Side-chain swaps in an antibody Fv against a bacterial cupin type-2 domain-containing protein

The target is a bacterial cupin type-2 domain-containing protein: MNFEVMHFSKVEENEVVMEGVKNTFIRWLIIGPNFAMRMFRVKPGGYTPYHSHDWEHEVFILKGKVKIRCGDKEETGEKDYFAYIPPNTKHQFINIGEEEAVFLCIIPDKGVKK

The starting Fv, numbered sequentially along each chain: VH: QVQLVQSGAEVKKPGSSVKVSCKASGGSVSDFTLSWVRQAPGQGLEWMGWIIPEAGLENYAQKFQGRVIITADESSNTAYMELNSLKSEDTAVYYCAKSEDLDDDDYEFSYYGALGIWGQGTMVTVSS VL: DIVLTQTPLSLPVSLGDQASISCRSSQSYEDEINNYLRHWYLQKPGQSPKLLIYKASDRASGVPDRFSGSGSGTDFTLKISRVEAEDLGVYFCSQFGSDNITTFGAGTKLELK

Folding the sequences together gives this model.
């Protein structure tokens, strides 16, 4: 992987098509040797999957109002909030606002499809 | 191994409702994505909707929106499909089906609606 | 809504023949995504459907290697290299969509000539 600076809009956005996912779009901004940075865009009423896996997430909310389910807890966040999702914990991001929600999500390399 | 056993055949009058049960064994219904699919005599397969109990989510085909209710009961390990305002064209075999579990796939977004385990079917006949 | 056009609707064969069944979707994404969404089922007379191929080309558990699947663009195909008696029945293609809806093709009856 080489040194790179790029506006996120130049990275292709794809819809996440999956059971129990709605109005969710992903850009894979960086796939590094240890980490991947992804940008999610979730339209109003949309949500990411309610699932767990053996890697963690580090999340920073850029826009919108997001409810975050994690285990038996849930919290609300908005612009400039961050969240940590432990491995092996059920989690989901839900857009509870009227505008698009946008957040960055950083995962370790083992969460990247090889 | 997960198995799905459905309730027995039913004969209904137009305008009534039917509630078909789907009892799971070898796994918890709360952990499943469970679909209902029907097949009219001599016809193809028609997807009706699904439930993801752990996520608190349901989704229905537009054709059935407002007439079908899909539920799951963790204590009895049983899912249900209720179809209201029955018409003769609702005469069909009704199947419950569990989505294939792809957890050992190393791709985060790997569940894409493949129905791996099917119940035996329940014939519902609607006649006057 | 996704529309799947399955051809042929009836496929008479002799045992040992190669068979090919096609499905055309009104909805296409990128090829990798499409393949994840597209599946094949076999329903024998008096039985529930059984998952045969998932993700366009992956055989379900216990499915013999004479069954193969492929797909590109709007089209995906099931092939049987040598038809055996146990393969007779109705084949259905399916596709899952972003609206969380599954659509089935009309079915192809594989039957003895």
């Amino acid at each position: 992987m080489n040194f790179e600076v790029m506006h996120f809009s130049k990275v292709e956005e794809n819809e996440v098509v999956m059971e129990g996912v709605k109005n969710t779009f992903i850009r894979w901004l960086i796939i590094g040797p240890n980490f991947a940075m992804r940008m999610f865009r979730v339209k109003p009423g949309g949500y990411t999957p309610y699932h767990s896996h053996d890697w963690e997430h580090e999340v920073f909310i850029l826009k919108g109002k997001v409810k975050i389910r994690c285990g038996d807890k849930e919290e609300t966040g908005e612009k400039d909030y961050f969240a940590y999702i432990p491995p092996n914990t059920k989690h989901q991001f839900i857009n509870i606002g009227e505008e698009e929600a946008v957040f960055l999500c950083i995962i370790p390399d083992k969460g990247v499809k090889k | 191994q997960v198995q799905l056993v459905q309730s027995g055949a039913e004969v209904k009058k137009p305008g009534s409702s039917v509630k078909v049960s789907c009892k799971a064994s070898g796994g918890s219904v709360s952990d499943f994505t469970l679909s209902w699919v029907r097949q009219a005599p001599g016809q193809g397969l028609e997807w009706m909707g699904w439930i993801i109990p752990e996520a608190g989510l349901e989704n229905y085909a537009q054709k059935f929106q407002g007439r079908v209710i899909i539920t799951a009961d963790e204590s009895s390990n049983t899912a249900y499909m209720e179809l209201n305002s029955l018409k003769s064209e609702d005469t069909a075999v009704y199947y419950c089906a569990k989505s294939e579990d792809l957890d050992d796939d190393d791709y985060e977004f790997s569940y894409y609606g493949a129905l791996g385990i099917w119940g035996q079917g329940t014939m519902v006949t609607v006649s006057s | 809504d996704i529309v799947l056009t399955q051809t042929p609707l009836s496929l008479p064969v002799s045992l040992g023949d190669q068979a090919s069944i096609s499905c055309r979707s009104s909805q296409s994404y990128e090829d990798e995504i499409n393949n994840y969404l597209r599946h094949w089922y076999l329903q024998k007379p008096g039985q529930s459907p059984k998952l045969l191929i998932y993700k366009a080309s992956d055989r379900a558990s216990g499915v013999p290697d004479r069954f193969s699947g492929s797909g590109s663009g709007t089209d995906f195909t099931l092939k049987i290299s040598r038809v055996e008696a146990e393969d007779l029945g109705v084949y259905f293609c399916s596709q899952f969509g972003s609206d969380n809806i599954t659509t089935f093709g009309a079915g192809t009856k594989l039957e003895l000539k």

Every structure and outcome here reflects a computed prediction of the interface, and none comes from an experiment.

In the starting design, the first reference for comparison, VH Ala55 rests on target Tyr50 and hydrogen-bonds through its backbone to target Arg69, while VH Leu57 lies against target Gly20 and Tyr47. Is the VH A55Q + VH L57F variant predicted to be a stronger binder? No, it is modelled as far weaker, so the reference stays. No reliable pose emerges, though both larger side chains may crowd this patch.

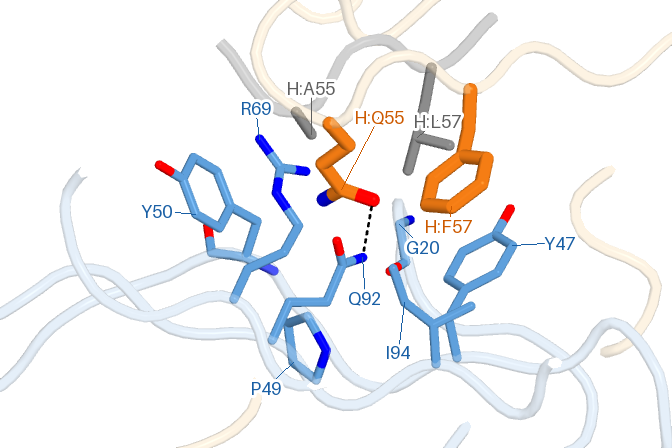
VH A55Q + VH L57F, with old side chains gray, new ones orange, and target residues, including Gly20, Tyr47, Tyr50 and Arg69, blue. The close-ups each come from a single predicted structure, whose polar contacts are dashed; only those that persist from model to model count as bonds in the text.

VH Tyr107 in CDR-H3 leans on target Lys113, and VL Gly97 in CDR-L3 grazes target Val17. Would VH Y107I + VL G97P be expected to bind less well than the reference? Yes, it is predicted to show much weaker binding. The complex is too uncertain to reveal why, but proline may forbid a loop shape that glycine allows.

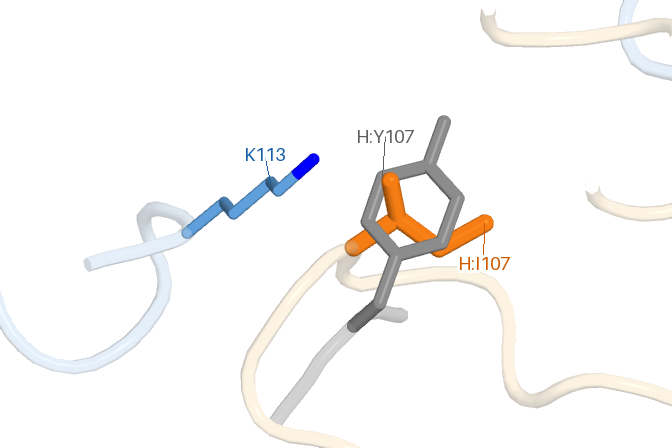
VH Y107I beside target Lys113.

VH Tyr112 brushes target Val17, and VL Asn100 hydrogen-bonds to the backbone of target Gly20 and Val21. Does binding survive VH Y112N + VL N100D intact? No, predicted binding weakens sharply, with no dependable placement of the Fv. One possible cause is that aspartate cannot donate hydrogen bonds as asparagine does.

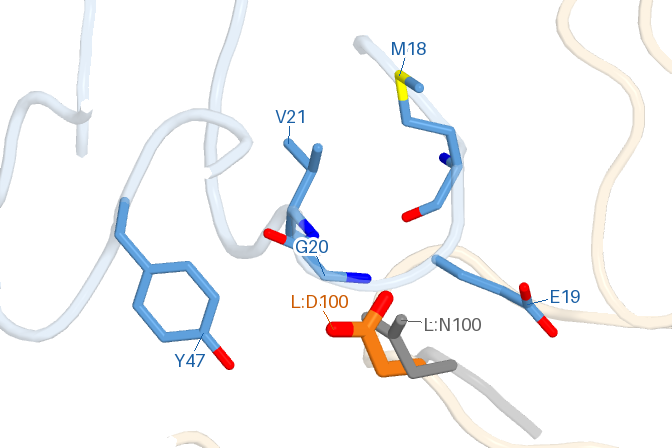
VL N100D near target Met18, Glu19, Gly20 and Val21.

VH Phe109 nestles among target Val16, Met18, Phe40 and Pro49, and VL Tyr36 hydrogen-bonds to target Lys113. What is the predicted effect of VH F109V + VL Y36E on binding? Negative. Neither new residue holds a steady contact, and VH Tyr107 moves from target Lys113 to Arg38. Valine is probably too short to fill the hydrophobic pocket, although the lost hydrogen bond may also matter.

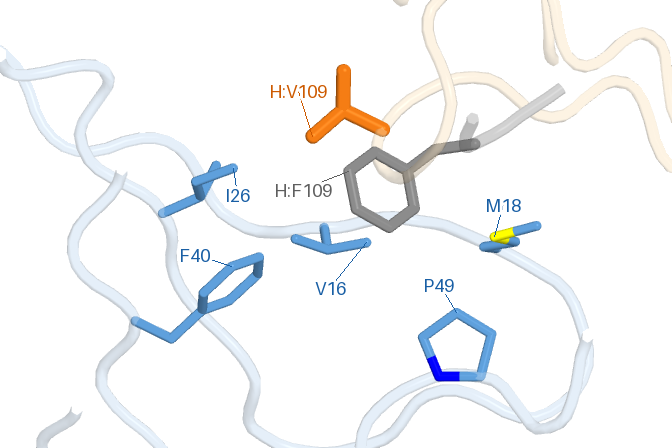
VH F109V among target Val16, Met18, Ile26, Phe40 and Pro49.

VH Glu108 forms a salt bridge with target Arg38 and touches target His51 and Trp55, while VH Leu57 covers target Gly20 and Tyr47. Is VH L57F + VH E108V predicted to be a stronger binder? No, it is modelled as far weaker, with no trustworthy pose. Valine cannot pair with arginine, but VH L57F has now appeared in two poor variants and may share the blame.

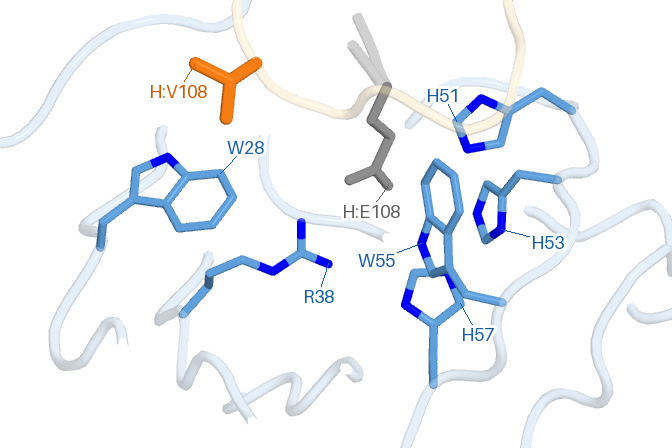
VH E108V, laid onto the reference pose, near target Arg38, His51 and Trp55.

VH Glu54 in CDR-H2 touches target Tyr50 and forms a salt bridge with target Lys90, and VL Phe96 lies across target Val17, Met18 and Glu19. Would VH E54D + VL F96Y be expected to bind less well? No, comparable binding is predicted, and the reference is unchanged. VH Asp54 keeps the tyrosine contact and the bridge, so the shorter acid seems sufficient. VL Tyr96 loses target Val17, perhaps offset by VH Tyr112 settling on target Met18 and VL Tyr36 on target Lys113.

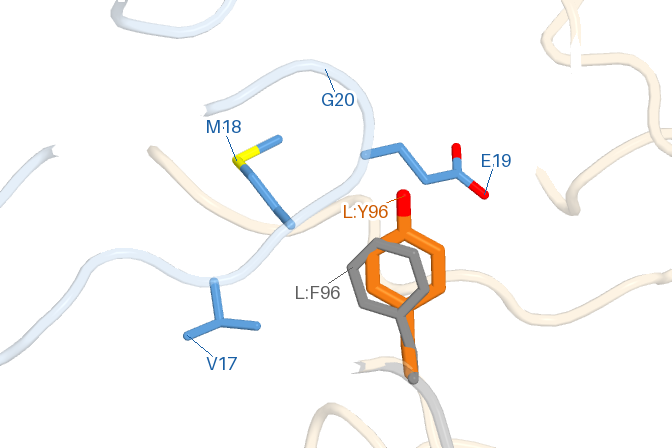
VL F96Y alongside target Val17, Met18, Glu19 and Gly20.

VH Ile52 presses against target Glu19, and VH Ser99 hydrogen-bonds to the same residue. Does binding come through VH I52L + VH S99N intact? No, computed binding falls steeply. No credible pose remains, which suggests that the space around this glutamate tolerates little change in shape.

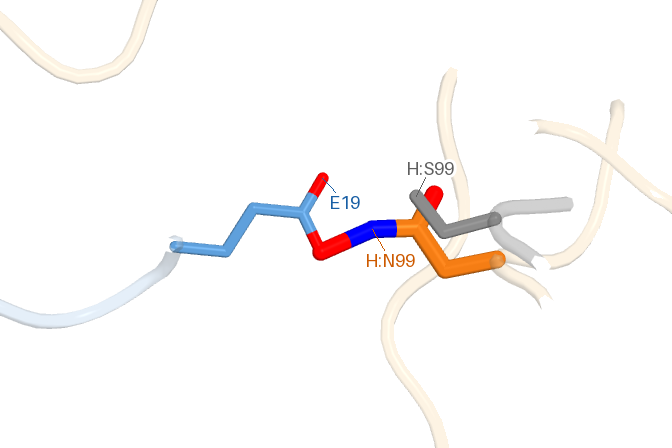
VH S99N next to target Glu19.

VH Y107D + VL N100R puts an acid where tyrosine meets target Lys113, and a base where asparagine bonds to the backbone of target Gly20 and Val21. What is the predicted effect on binding? Strongly negative. The arrangement of the complex is unresolved. Arginine may be too long for that close backbone contact, but neither swap is tested alone.

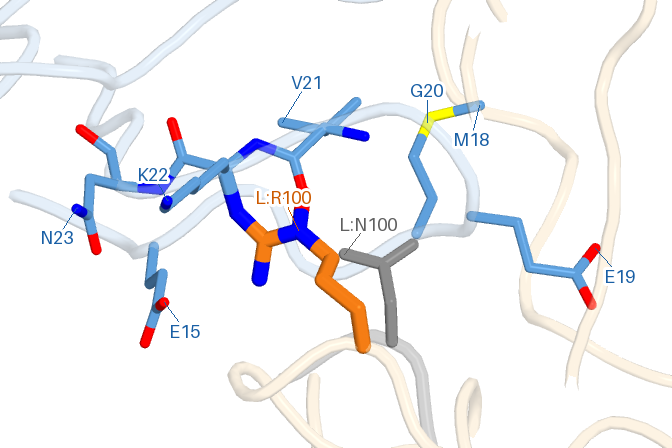
VL N100R near target Glu19, Gly20, Val21 and Lys22.

VH E54Q + VH F109Y neutralizes the acid paired with target Lys90 and adds a hydroxyl to the ring in the target's hydrophobic pocket. Is this variant modelled as a stronger binder? No, it is predicted to be weaker. VH Gln54 still touches target Tyr50 but offers Lys90 only a hydrogen bond. The pose shifts, VH Tyr109 finds no lasting contact, and VH Glu108 slips off target His51. The pocket plausibly resists a polar group, and the lost charge may add to the cost.

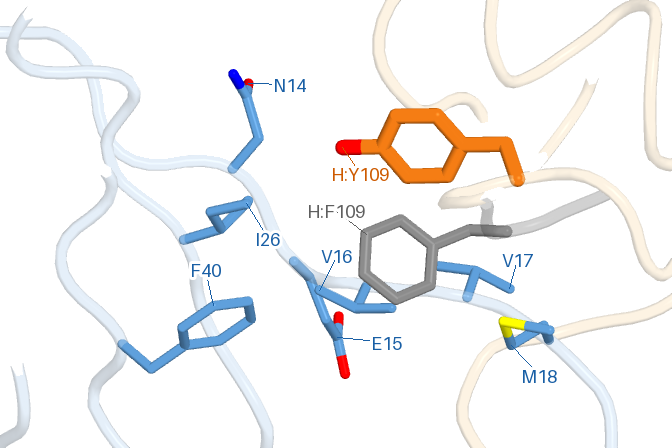
VH F109Y with target Val16, Met18, Ile26 and Phe40.

VH Tyr111 rests on target Met18 and shares a backbone-to-backbone hydrogen bond with target Glu19, while VH Glu54 pairs with target Lys90. Would VH E54D + VH Y111R be expected to bind less well? No, better binding is predicted, and this variant becomes the reference. VH Arg111 keeps the backbone bond and lies against target Glu19. VH Asp54 retains the bridge to target Lys90, and VH Asp31 gains one too. A positive charge near the glutamate may help, especially as VH E54D earlier appeared in a neutral pair, but neither swap is isolated.

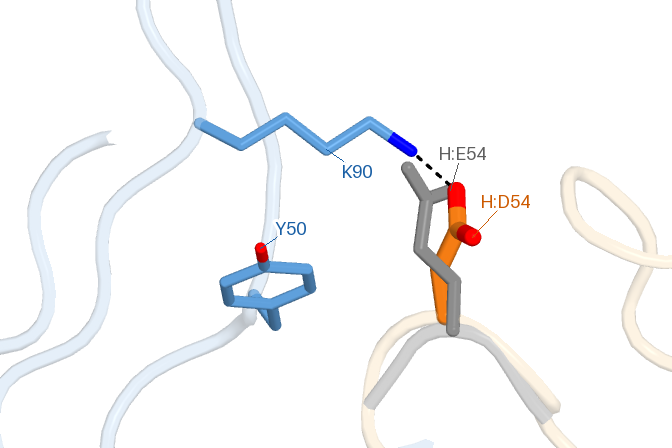
VH E54D beside target Tyr50 and Lys90.

In the new reference, VH Asp106 touches target His53 and Asp54, and VH Arg111 holds target Glu19. Does binding survive VH D106I + VH R111W intact? No, it is predicted to weaken greatly. With no convincing pose to inspect, one can only suspect that two bulky, uncharged side chains suit these polar neighbours poorly.

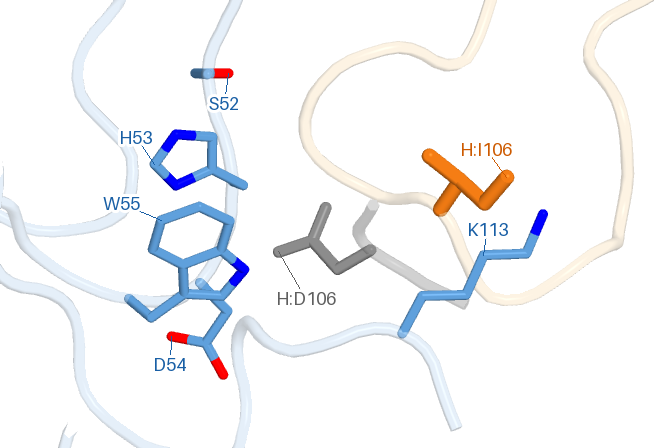
VH D106I, laid onto the reference pose, near target His53, Asp54, Trp55 and Lys113.

VH Ser99 and VH Arg111 both hydrogen-bond to target Glu19, the latter through the backbone. What is the modelled effect of VH S99L + VH R111K on binding? Heavily negative. VH Leu99 touches the glutamate without bonding to it, VH Lys111 lies on target Met18 instead, and VH Thr33 loses its own hydrogen bond to target Glu19. Enclosing a carboxylate while removing its polar partners is probably costly, even with a positive charge kept at VH 111.

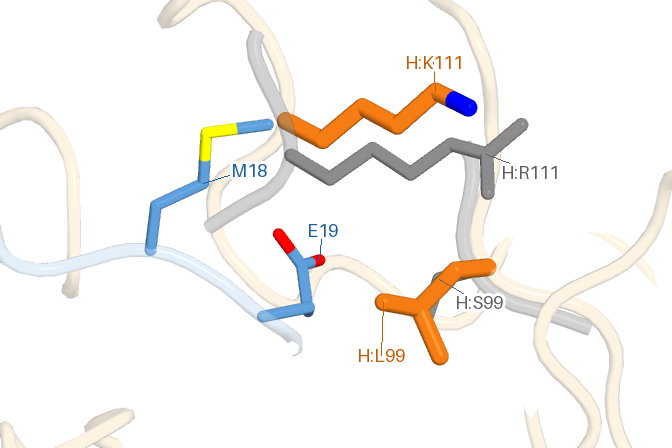
VH S99L + VH R111K around target Met18 and Glu19.

VH D106H + VL N100I replaces the acid beside target His53 and Asp54 and the amide bonded to target Gly20 and Val21. Is it predicted to be a stronger binder? No, it is computed to be much weaker. VH His106 moves to target Trp55, VL Ile100 touches target Lys22, and VH Ile52 leaves target Glu19. Isoleucine's side chain cannot hydrogen-bond, and the poor showing of every variant at VL 100 hints that a small amide suits this spot.

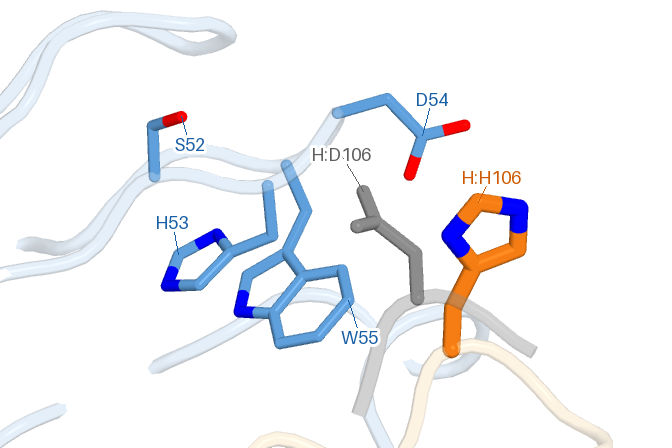
VH D106H near target Ser52, His53, Asp54 and Trp55.

VH Pro53 in CDR-H2 has no consistent target contact, while VH Tyr107 leans on target Lys113. Would VH P53A + VH Y107E be expected to bind less well than the reference? No, better binding is predicted, and both swaps are carried forward. VH Ala53 also makes no steady contact, and VH Glu107 only skims target His51. VH Asp31 loses its bridge to target Lys90, and VH Asp106 leaves target His53. These contacts do not explain the gain. A more relaxed CDR-H2 or extra negative charge near target Lys113 might contribute, though aspartate at VH 107 fared badly when paired with VL N100R.

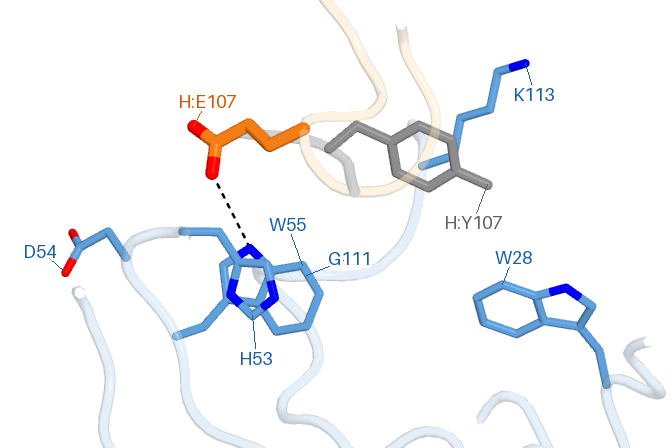
VH Y107E with target Trp28, His53, Trp55 and Lys113.

VH Ser99 still hydrogen-bonds to target Glu19, and VL Phe96 spans target Val17 to Glu19. Does binding withstand VH S99D + VL F96Y? No, predicted binding drops sharply. VH Asp99 sits against the like-charged glutamate and VL Tyr96 again loses target Val17, although VH Glu107 gains a salt bridge with target Lys113. Since VL F96Y was tolerated in an earlier pair, repulsion between the acids is the likelier cause.

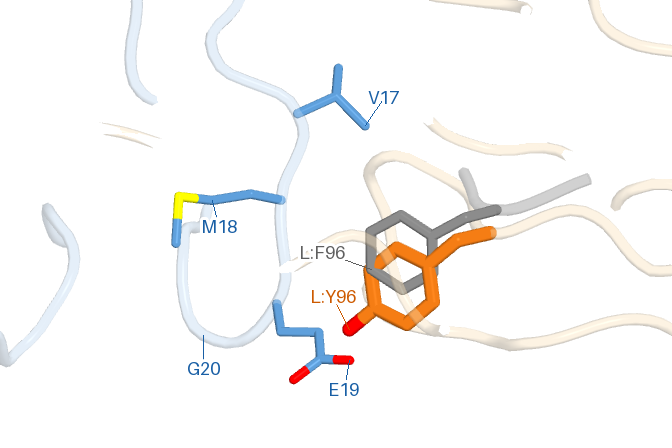
VL F96Y against target Val17, Met18, Glu19 and Gly20.

VH Ala55 contacts target Tyr50 and Arg69, and VH Asp106 now only grazes target Lys113. What is the predicted effect of VH A55D + VH D106Y on binding? Strongly negative. VH Asp55 keeps target Tyr50 and bridges to Lys90 but gives up the Arg69 bond, and VH Tyr106 finds no steady partner. VH Arg111 and VL Asn100 add hydrogen bonds to the target backbone, yet VH Trp50 loses target Gly20, VH Asp54 loses target Tyr50, and VH Asp103 loses its bridge to target Lys113. The scattered losses apparently outweigh the gains.

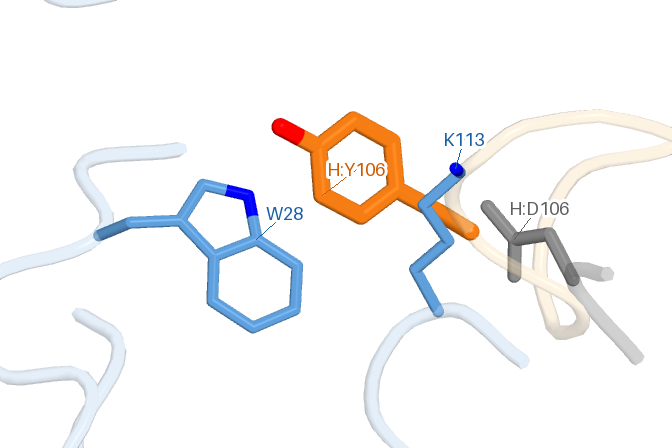
VH D106Y near target Trp28 and Lys113.

VH Phe109 now fits among target Val16, Met18, Ile26, Phe40 and Pro49, and VL Gly97 just reaches target Val17. Is VH F109Y + VL G97L modelled as a stronger binder? No, it is predicted to be far weaker. VH Tyr109 trades the pocket for target His51, to which VH Glu108 loses its backbone hydrogen bond, and VL Leu97 still only brushes target Val17. The hydroxyl again seems unwelcome, though leucine may also strain CDR-L3.

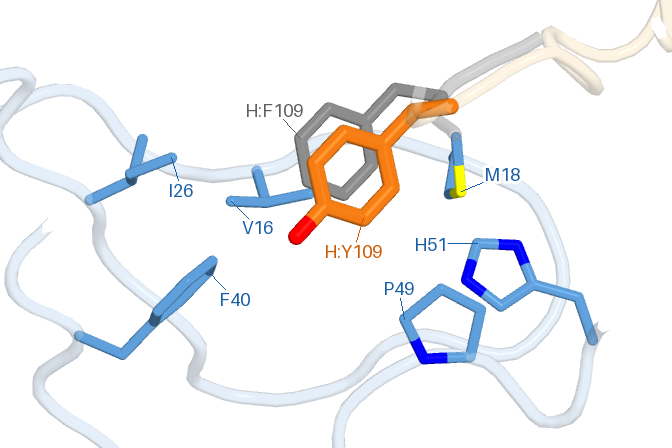
VH F109Y with target Val16, Met18, Phe40, Pro49 and His51.

The best design overall carries VH P53A + VH E54D + VH Y107E + VH Y111R. It is predicted to bind far better than the start, with moderate confidence in its interface.

Its sequence: VH: QVQLVQSGAEVKKPGSSVKVSCKASGGSVSDFTLSWVRQAPGQGLEWMGWIIADAGLENYAQKFQGRVIITADESSNTAYMELNSLKSEDTAVYYCAKSEDLDDDDEEFSRYGALGIWGQGTMVTVSS VL: DIVLTQTPLSLPVSLGDQASISCRSSQSYEDEINNYLRHWYLQKPGQSPKLLIYKASDRASGVPDRFSGSGSGTDFTLKISRVEAEDLGVYFCSQFGSDNITTFGAGTKLELK

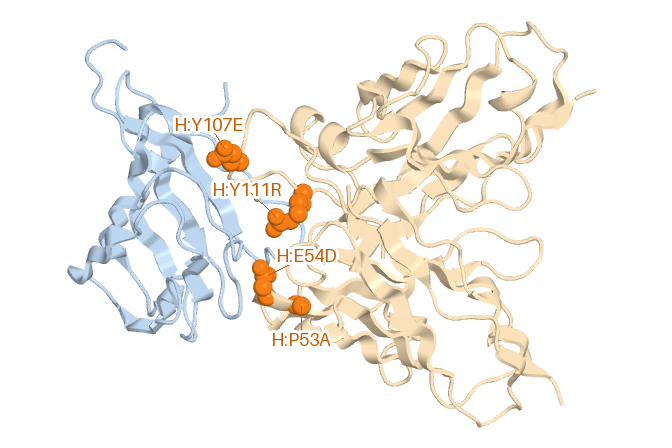
The whole final complex, with the target pale blue, the Fv pale orange, and side chains that differ from the start as orange spheres.

The predictions favor a close fit around the target loop from Val16 to Val21. Target Glu19 is best served by small hydroxyl side chains at VH Thr33 and Ser99, cover from VH Ile52, and backbone bonds from VH Arg111 and Gly113. VL Asn100 supplies an amide for the loop's backbone, an aromatic ring at VL 96 lies across it, and VH Phe109 fills the adjoining hydrophobic pocket. Around this core, the predictions favor acids at VH 54, 103 and 108, facing target Lys90, Lys113 and Arg38 respectively, along with the pairing of VH Ala53 and Glu107.

Because the swaps come in pairs, the cautions are inferences. The predictions disfavor a larger or acidic residue at VH 99, a shorter or more polar one at VH 109, and replacing VL Asn100 or Gly97. They also count against added bulk at VH 55, 57 and 106, even in a variant that gains a new salt bridge.